Interviewer: The target is phospholipase A2 from Anatidae: MNSLLVLALLPADFPPGSSLAGGNLWDLQKMLTKVTGRNAILYYSFYGCYCGLGGRGRPKDATDRCCQLHDTCYDGLLRHGCDAKKQRYRYSWHGGSPTCHRDSWCAQLSCECDRSLGLCLRSSRRSYSKRYRLYPRYRCR

The starting antibody Fv, numbered sequentially along each chain, is: VH: EVQLVESGGGLVQPGGSLRLSCAASGYTFDDDMVHWVRQAPGKGLEWIGGILPDLDLTIFSPKFKGRFTISADTSKNTAYLQMNSLRAEDTAVYYCARLEDYGYLAYWGQGTLVTVSS VL: DIQMTQSPSSLSASVGDRVTITCRASSSVDDLWLHWYQQKPGKAPKLLIYSADNLQSGVPSRFSGSRSGTDFTLTISSLQPEDFATYYCQQNDGSGIRATFGQGTKVEIK

The predicted pose of the binder on its target:
């Protein structure tokens, strides 16, 4: 998760049907919340060394490794002219997971990066640790 | 096993204050939200609000902002509902429940009765 | 705000009857965020069905859930004496952290 979602931008009540203007942040946040069953902003925006803002150092656990892989996924797309952080995409929900729609190369692959993150976070739920939920980035080395 | 136990209910005069407690055990209290839900006699369930203890993050139903506050003490694995300026219509059984993934409530306390009467 | 309206508000039925309770959302609600509870007098609510159609562990198979459009349905295929209770739907608005209950449906056994 390369997008910055600071707690200062989260009111005590989350807006239902938020009108986050057309960026991948809205698509990513909604998909992750649906895939994991947990509010992605609260649980994953500042997790470990890689969830949220880009990162460095050794990932703290399986959840953080999911985010590291997602950062790598986005970096790969960016090197080929696709800014996944700004790319809108469409997906449908089938069999308990998202299915990315055929679309432009950048939209489809951006969706696949996010889908893979969601599934990875879900499979890592048991090792999720609150001590990493607001992890200070200076300790990432 | 997951357990939630409410306490602190009782009789209070209109305009009074009361603090309810929700003691949690059998899970890592800090990791999951605790919600407060009330039920007036003969009426339906009404969500008040909740707290995520490790972030000290509270949310409220719009109806309950102002007079009620929610807090937690992670050293005691306990959530609190502070109710001020109580009115007769606040007479209810007050439950706490743990919010599960996908937002359902599988673990409830037994409830504590609050009666606001002169 | 998504409002949840249950129908009927109450009903009377005989043991063995098929009972259907509907919860209608004021706007679209994802299946994943709609849940059903049973509450008997003097007791805390008990989860029956989560995410529209998943039966909670220990709940009898005569209970089922389904969806058609904005209408969610709880069905009791053959009503039993212990099913005398009030039933509530509850939803989370896609944030996963808010809870909104329907007004309840009281089931009385004749």
């Amino acid at each position: 998760m390369n997008s910055l979602l600071v707690l200062a931008l989260l009111p005590a009540d989350f807006p239902p049907g938020s009108s986050l203007a057309g960026g991948n942040l809205w698509d990513l946040q909604k998909m992750l919340t649906k895939v994991t069953g947990r509010n992605a902003i609260l649980y994953y925006s500042f997790y470990g060394c890689y969830c949220g803002l880009g990162g460095r150092g050794r990932p703290k656990d399986a959840t953080d490794r999911c985010c590291q892989l997602h950062d790598t996924c986005y970096d790969g797309l960016l090197r080929h002219g696709c800014d996944a952080k700004k790319q809108r995409y469409r997906y449908s929900w089938h069999g308990g997971s998202p299915t990315c729609h055929r679309d432009s190369w950048c939209a489809q692959l951006s969706c696949e990066c996010d889908r893979s993150l969601g599934l990875c976070l879900r499979s890592s739920r048991r090792s999720y640790s609150k001590r990493y939920r607001l992890y200070p980035r200076y300790r990432c080395r | 096993e997951v357990q939630l136990v409410e306490s602190g209910g009782g009789l209070v005069q209109p305009g009074g204050s009361l603090r309810l407690s929700c003691a949690a055990s059998g899970y890592t209290f800090d990791d999951d939200m605790v919600h407060w839900v009330r039920q007036a006699p003969g009426k339906g369930l009404e969500w008040i609000g909740g707290i995520l203890p490790d972030l000290d993050l509270t949310i409220f139903s719009p109806k309950f902002k102002g007079r009620f506050t929610i807090s937690a003490d992670t050293s005691k694995n306990t959530a609190y509902l502070q109710m001020n300026s109580l009115r007769a219509e606040d007479t209810a059984v007050y439950y706490c429940a743990r919010l599960e993934d996908y937002g359902y409530l599988a673990y409830w306390g037994q409830g504590t009765l609050v009666t606001v009467s002169s | 705000d998504i409002q949840m309206t249950q129908s009927p508000s109450s009903l009377s039925a005989s043991v063995g009857d098929r009972v259907t309770i509907t919860c209608r959302a004021s706007s679209s609600v994802d299946d994943l965020w709609l849940h059903w509870y049973q509450q008997k007098p003097g007791k805390a609510p008990k989860l029956l069905i989560y995410s529209a159609d998943n039966l909670q562990s220990g709940v009898p198979s005569r209970f089922s859930g389904s969806r058609s459009g904005t209408d969610f349905t709880l069905t009791i295929s053959s009503l039993q004496p212990e099913d005398f209770a009030t039933y509530y739907c509850q939803q989370n608005d896609g944030s996963g952290i808010r809870a909104t209950f329907g007004q309840g449906t009281k089931v009385e056994i004749k």

Designer: All structures and binding effects here are model predictions, and experiments might show otherwise.

Interviewer: What happens with VH L55→K + VH Y102→W + VL G94→M?

Designer: Predicted binding is reduced. VH K55 adds a hydrogen bond to the backbone of target L42, and VL M94 reaches target A12 and W26. VH W102 keeps the backbone hydrogen bond with target G37, but its side chain bonds to the K34 backbone instead of V35. Nearby, VL W33 loses contact with G37, and VL I97 leaves L42. The larger side chains may disturb the existing fit, though no single mutation can be blamed.

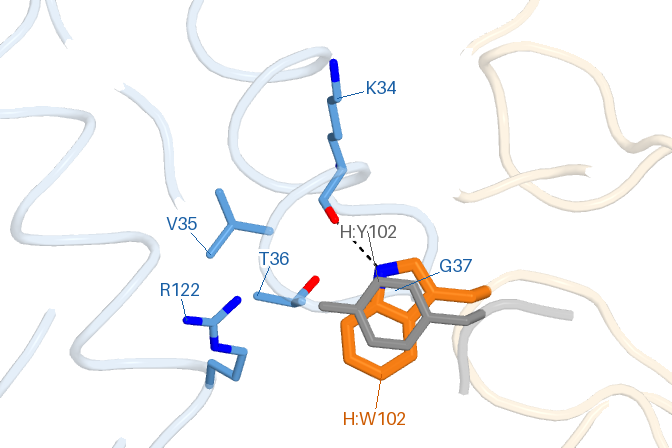
VH Y102→W beside target K34 to G37 and R122, with the old side chain gray, the new one orange and target residues blue. Each close-up shows one of several predicted models, with close polar atoms joined by dashes; the text goes by what most predictions agree on, which may be fewer bonds.

Interviewer: How about VH T58→F + VL D30→E + VL D93→L?

Designer: Predicted affinity falls, and the contacts don't explain why. VL E30 keeps the salt bridge to target K34, while VH 58 and VL 93 make no lasting contact with the target before or after.

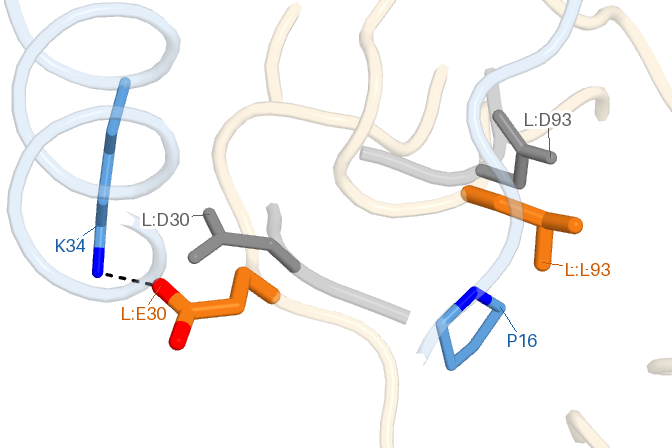
VL D30→E and VL D93→L with target P16 and K34.

Interviewer: And VH D56→G + VL L32→V + VL G94→E?

Designer: Predicted binding is improved, and this variant becomes the incumbent. VL V32 holds the leucine's contacts with target K34 and W93, and VL D30 now lies against K34 too. VL E94 brushes target K30, where a negative charge could be welcome. VH 56 stays off the target, so glycine might act through the loop's shape. Their contributions can't be separated.

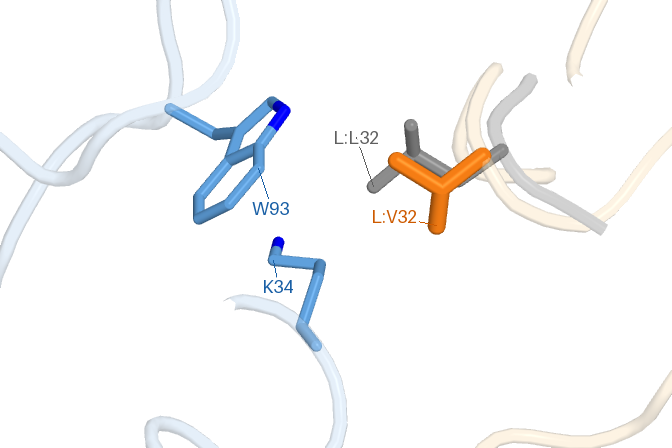
VL L32→V with target K34 and W93.

Interviewer: What does VH Y102→F do alone?

Designer: It leaves predicted binding unchanged, so the incumbent stays. This CDR-H3 residue loses its hydroxyl and the hydrogen bond to the backbone of target V35. The ring still covers V35, T36 and G37, and the backbone bond with G37 survives. The hydroxyl appears dispensable.

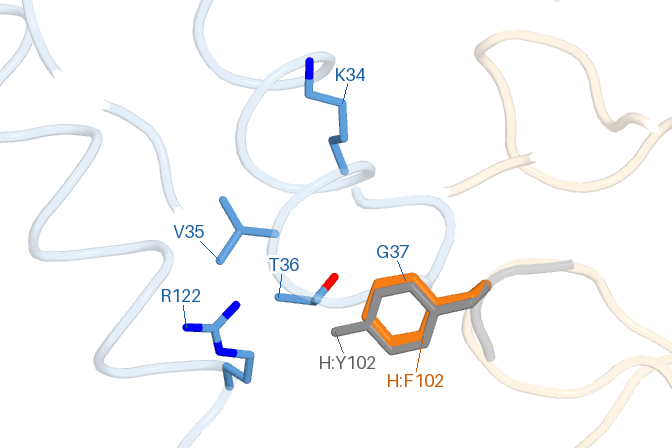
VH Y102→F with target K34 to G37 and R122.

Interviewer: What about VH M33→F + VH D101→Y + VL S95→T?

Designer: Predicted affinity holds about level, and nothing is carried forward. VH F33 gains a hydrophobic contact with target L42. VH Y101 rests against target R38 and R125 but cannot form the aspartate's salt bridges. VL T95 retains the backbone hydrogen bond to target N39. A gain and a loss may be cancelling.

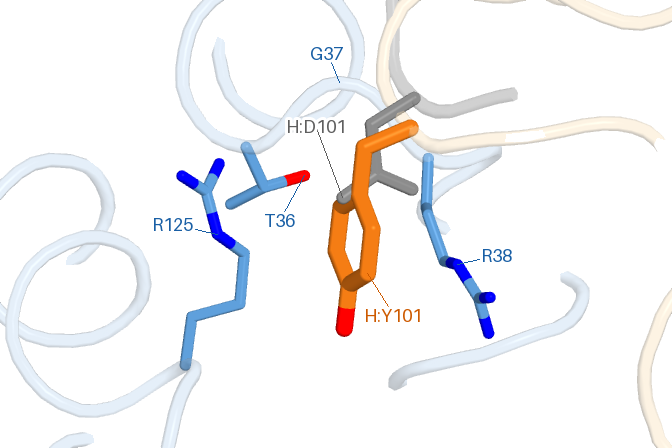
VH D101→Y with target T36, G37, R38 and R125.

Interviewer: How does VH D31→K + VH L57→F + VL D30→I fare?

Designer: It is predicted to diminish binding. VH D31 loses its salt bridge to target R133, and VL D30 loses its bridge to target K34. The new lysine also brings positive charge to a basic patch, which is probably unfavorable. VH F57 keeps target L42 but gives up the leucine's contacts with L10 and P11. Any of these could contribute.

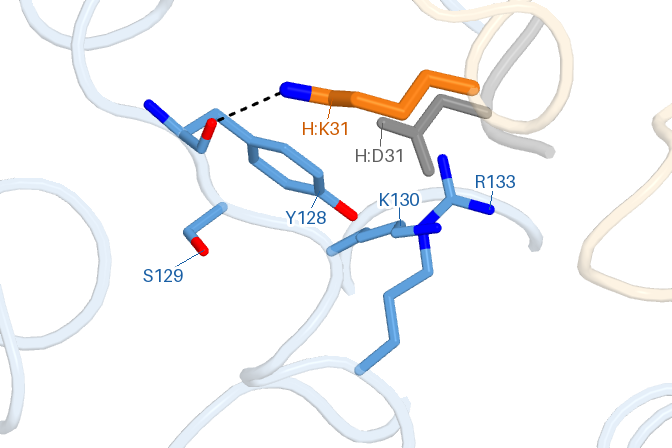
VH D31→K with target Y128, S129, K130 and R133.

Interviewer: And VL I97→P?

Designer: Predicted affinity falls sharply. The isoleucine in CDR-L3 touches target F14 and N39, whereas proline keeps only F14. VH D31 also loses its backbone hydrogen bond to target Y43. Proline restricts the backbone and has no amide hydrogen, so it may distort the loop as well as shorten its reach.

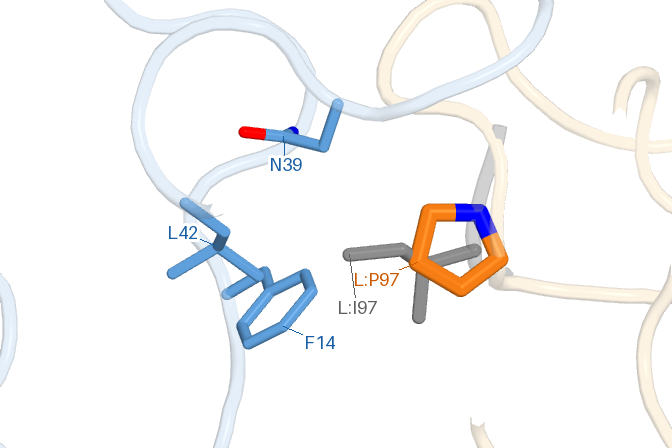
VL I97→P with target F14, N39 and L42.

Interviewer: What comes of VH Y102→L + VL D30→W + VL G96→L?

Designer: Predicted binding is greatly reduced, and the antibody shifts on the target. VH L102 no longer covers target V35 to G37 and loses the backbone bond with G37. VL W30 forfeits the salt bridge to target K34, and VH D101 loses its bridge to R125. VL L96 does settle against target T33. Removing the ring, removing the charge or crowding a former glycine site could each unseat the binder.

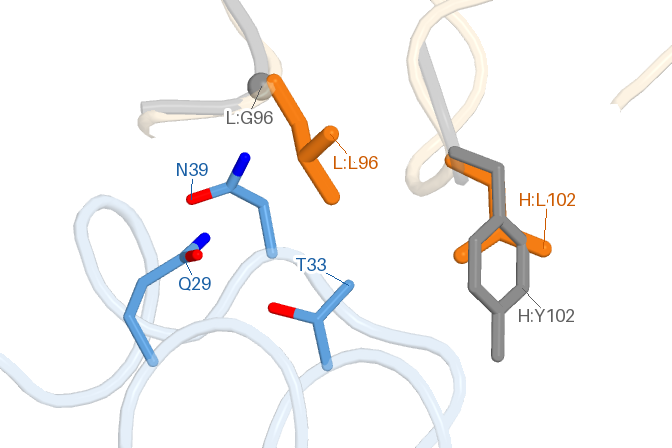
VH Y102→L and VL G96→L with target Q29, T33 and N39, the old binder laid onto the new pose.

Interviewer: What about VH L52→T + VH G56→A + VH L57→I, all in CDR-H2?

Designer: Predicted binding is essentially unchanged, and the incumbent stands. VH 52 only grazes target L42 with either side chain, and VH A56 just reaches target S3. VH I57 trades target L10, P11 and L42 for V6. One hydrophobic contact may substitute for another along this edge.

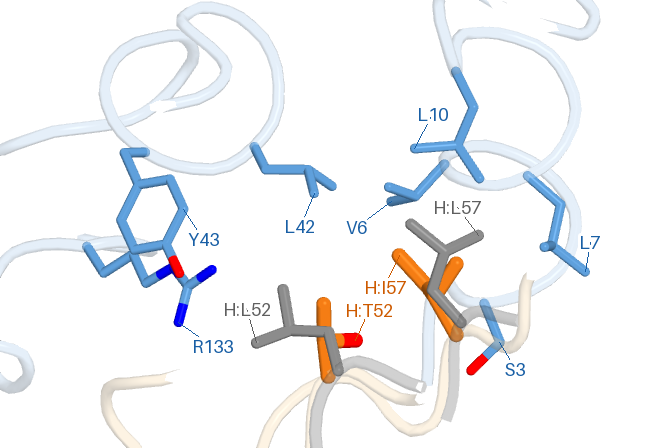
VH L57→I and VH L52→T with target S3, V6, L7, L10, L42, Y43 and R133.

Interviewer: What does VH M33→F do by itself?

Designer: It is predicted to boost binding and joins the incumbent. Methionine only skims target Y43, while phenylalanine sits against target L42. A rigid ring covering that leucine plausibly outweighs the lost contact between VL V32 and target K34. This also suggests that VH D101→Y and VL S95→T, taken together, offset its benefit earlier.

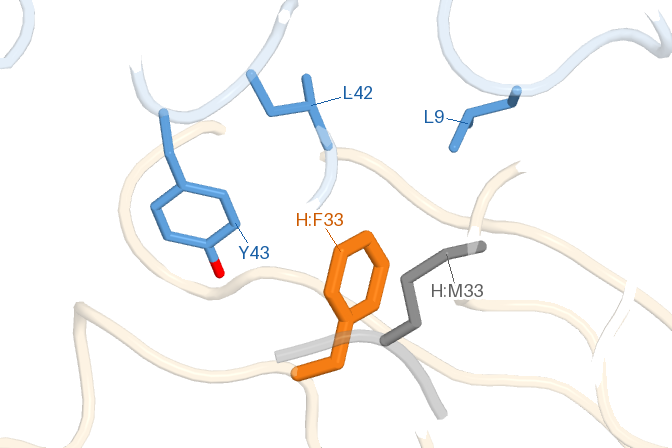
VH M33→F with target L9, L42 and Y43.

Interviewer: And VL I97→L?

Designer: Predicted affinity stays about the same, so the incumbent is kept. Both isomers lie against target N39, and VL V32 regains contact with target K34. The site seems indifferent to where this side chain branches.

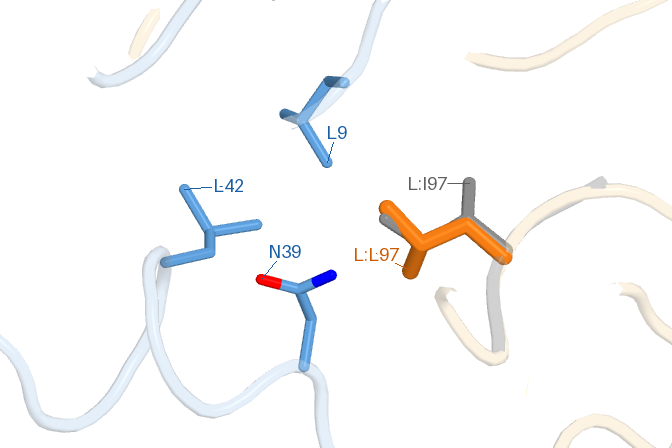
VL I97→L with target L9, N39 and L42.

Interviewer: What happens with VH D32→L + VH Y102→F + VL I97→L?

Designer: Predicted affinity rises, giving a new incumbent. VH F102 and VL L97 keep their main contacts, and VH L32 only brushes target R38, Y43 and R125. Its neighbor VH D31 gains a salt bridge to R38 and contact with Y43, although VH D30 loses its bridge to target K130. The mutations at VH 102 and VL 97 are each neutral alone, so leucine may help by repositioning CDR-H1. It isn't tested alone, however, and the combination may be what matters.

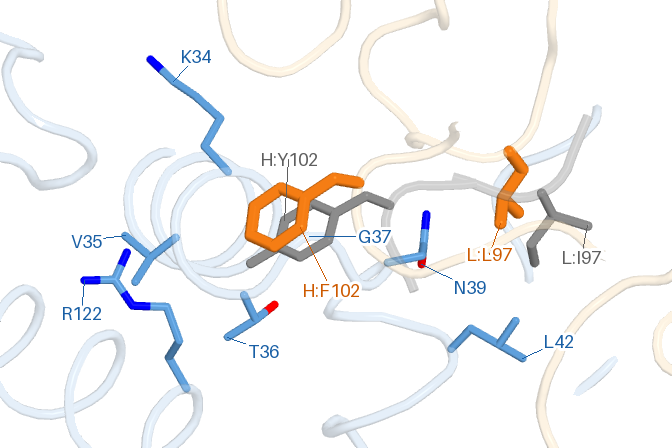
VH Y102→F and VL I97→L with target K34 to G37, N39, L42 and R122.

Interviewer: How about VH D31→Q + VH L32→M + VL L97→Q?

Designer: Predicted binding is reduced by a wide margin. VH Q31 keeps the backbone bond to target Y43 but, being neutral, loses the salt bridge to R38. VH M32 remains peripheral. VL Q97 adds a hydrogen bond to target N39, yet VL S95 loses its own bond to that residue. The missing charge is a plausible cause, though not an isolated one.

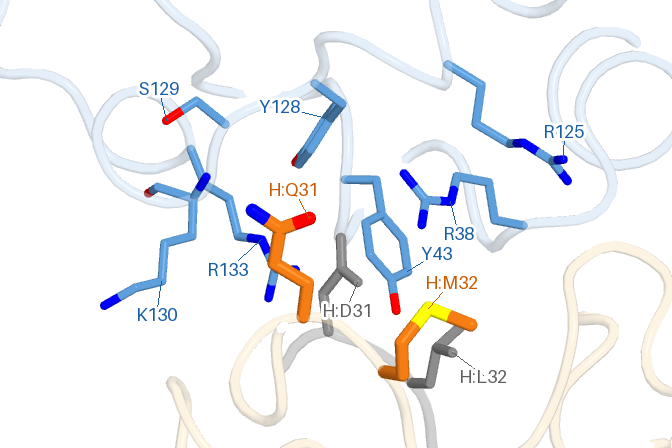
VH D31→Q and VH L32→M with target R38, Y43, R125 and Y128 to K130, plus R133.

Interviewer: And VH D101→V?

Designer: This is predicted to diminish binding severely, and the pose moves. Aspartate forms salt bridges with target R38 and R125, while valine merely touches G37 and R38. VH D31 loses its R38 bridge too, and VH F102 slips off target V35. The aspartate probably anchors CDR-H3. The earlier tyrosine also lacks charge but still reaches both arginines, which may be why that variant holds up.

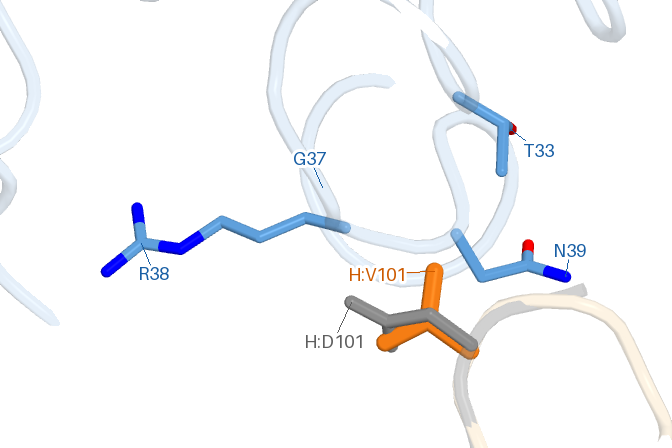
VH D101→V with target T33, G37, R38 and N39, the old binder laid onto the new pose.

Interviewer: What does VH L52→Y do?

Designer: Predicted affinity falls. Tyrosine keeps the contact with target L42, extends to Y43 and hydrogen-bonds to R133. However, VH D31 loses its R38 salt bridge and its side-on contact with Y43, and VH L55 leaves R133. The ring may be displacing neighbors that contribute more than it does.

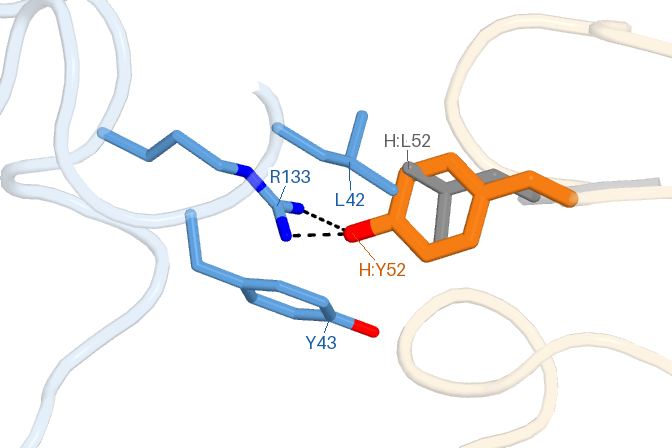
VH L52→Y with target L42, Y43 and R133.

Interviewer: Which design is best overall?

Designer: The incumbent carrying VH D32→L + VH M33→F + VH D56→G + VH Y102→F + VL L32→V + VL G94→E + VL I97→L. Its predicted binding is greatly improved over the start, and its interface is modelled with confidence.

Its sequence is: VH: EVQLVESGGGLVQPGGSLRLSCAASGYTFDDLFVHWVRQAPGKGLEWIGGILPDLGLTIFSPKFKGRFTISADTSKNTAYLQMNSLRAEDTAVYYCARLEDFGYLAYWGQGTLVTVSS VL: DIQMTQSPSSLSASVGDRVTITCRASSSVDDVWLHWYQQKPGKAPKLLIYSADNLQSGVPSRFSGSRSGTDFTLTISSLQPEDFATYYCQQNDESGLRATFGQGTKVEIK

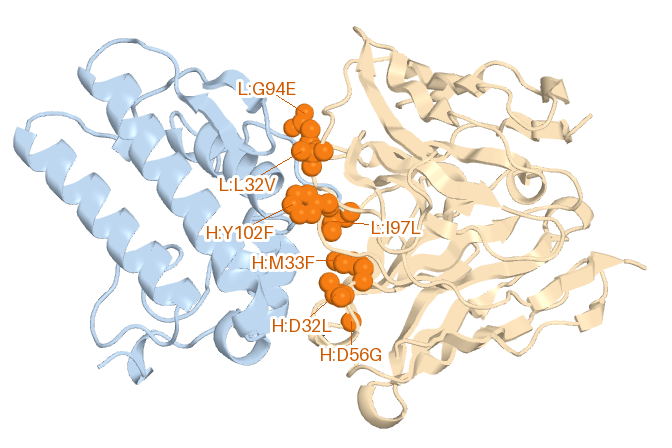
The whole final complex, with the target pale blue, the binder pale orange and side chains that differ from the start as orange spheres.

Interviewer: So what does this target want from a binder?

Designer: The predictions favor well-placed acids facing its basic residues. VH D101 pairs with target R38 and R125 and has the clearest support. VH D31 also meets R38, VH D54 meets R133, and VL D30 meets K34. Not every acid is needed, since VH D32 and D56 are both replaced in improved variants.

The predictions also favor phenylalanine at VH 33 against target L42, with leucines at VH 52 and 57 alongside. At VH 102, phenylalanine or tyrosine covers target V35 to G37 and keeps the backbone bond with G37. At VL 97, leucine or isoleucine suits target N39, beside the backbone hydrogen bond from VL S95.

They disfavor valine at VH 101, proline at VL 97 and tyrosine at VH 52. Replacing VH D31 or VL D30, or putting leucine or tryptophan at VH 102, also looks risky, though that evidence comes only from combined mutations. New contacts are a poor bargain when they displace the ones that appear to hold the pose.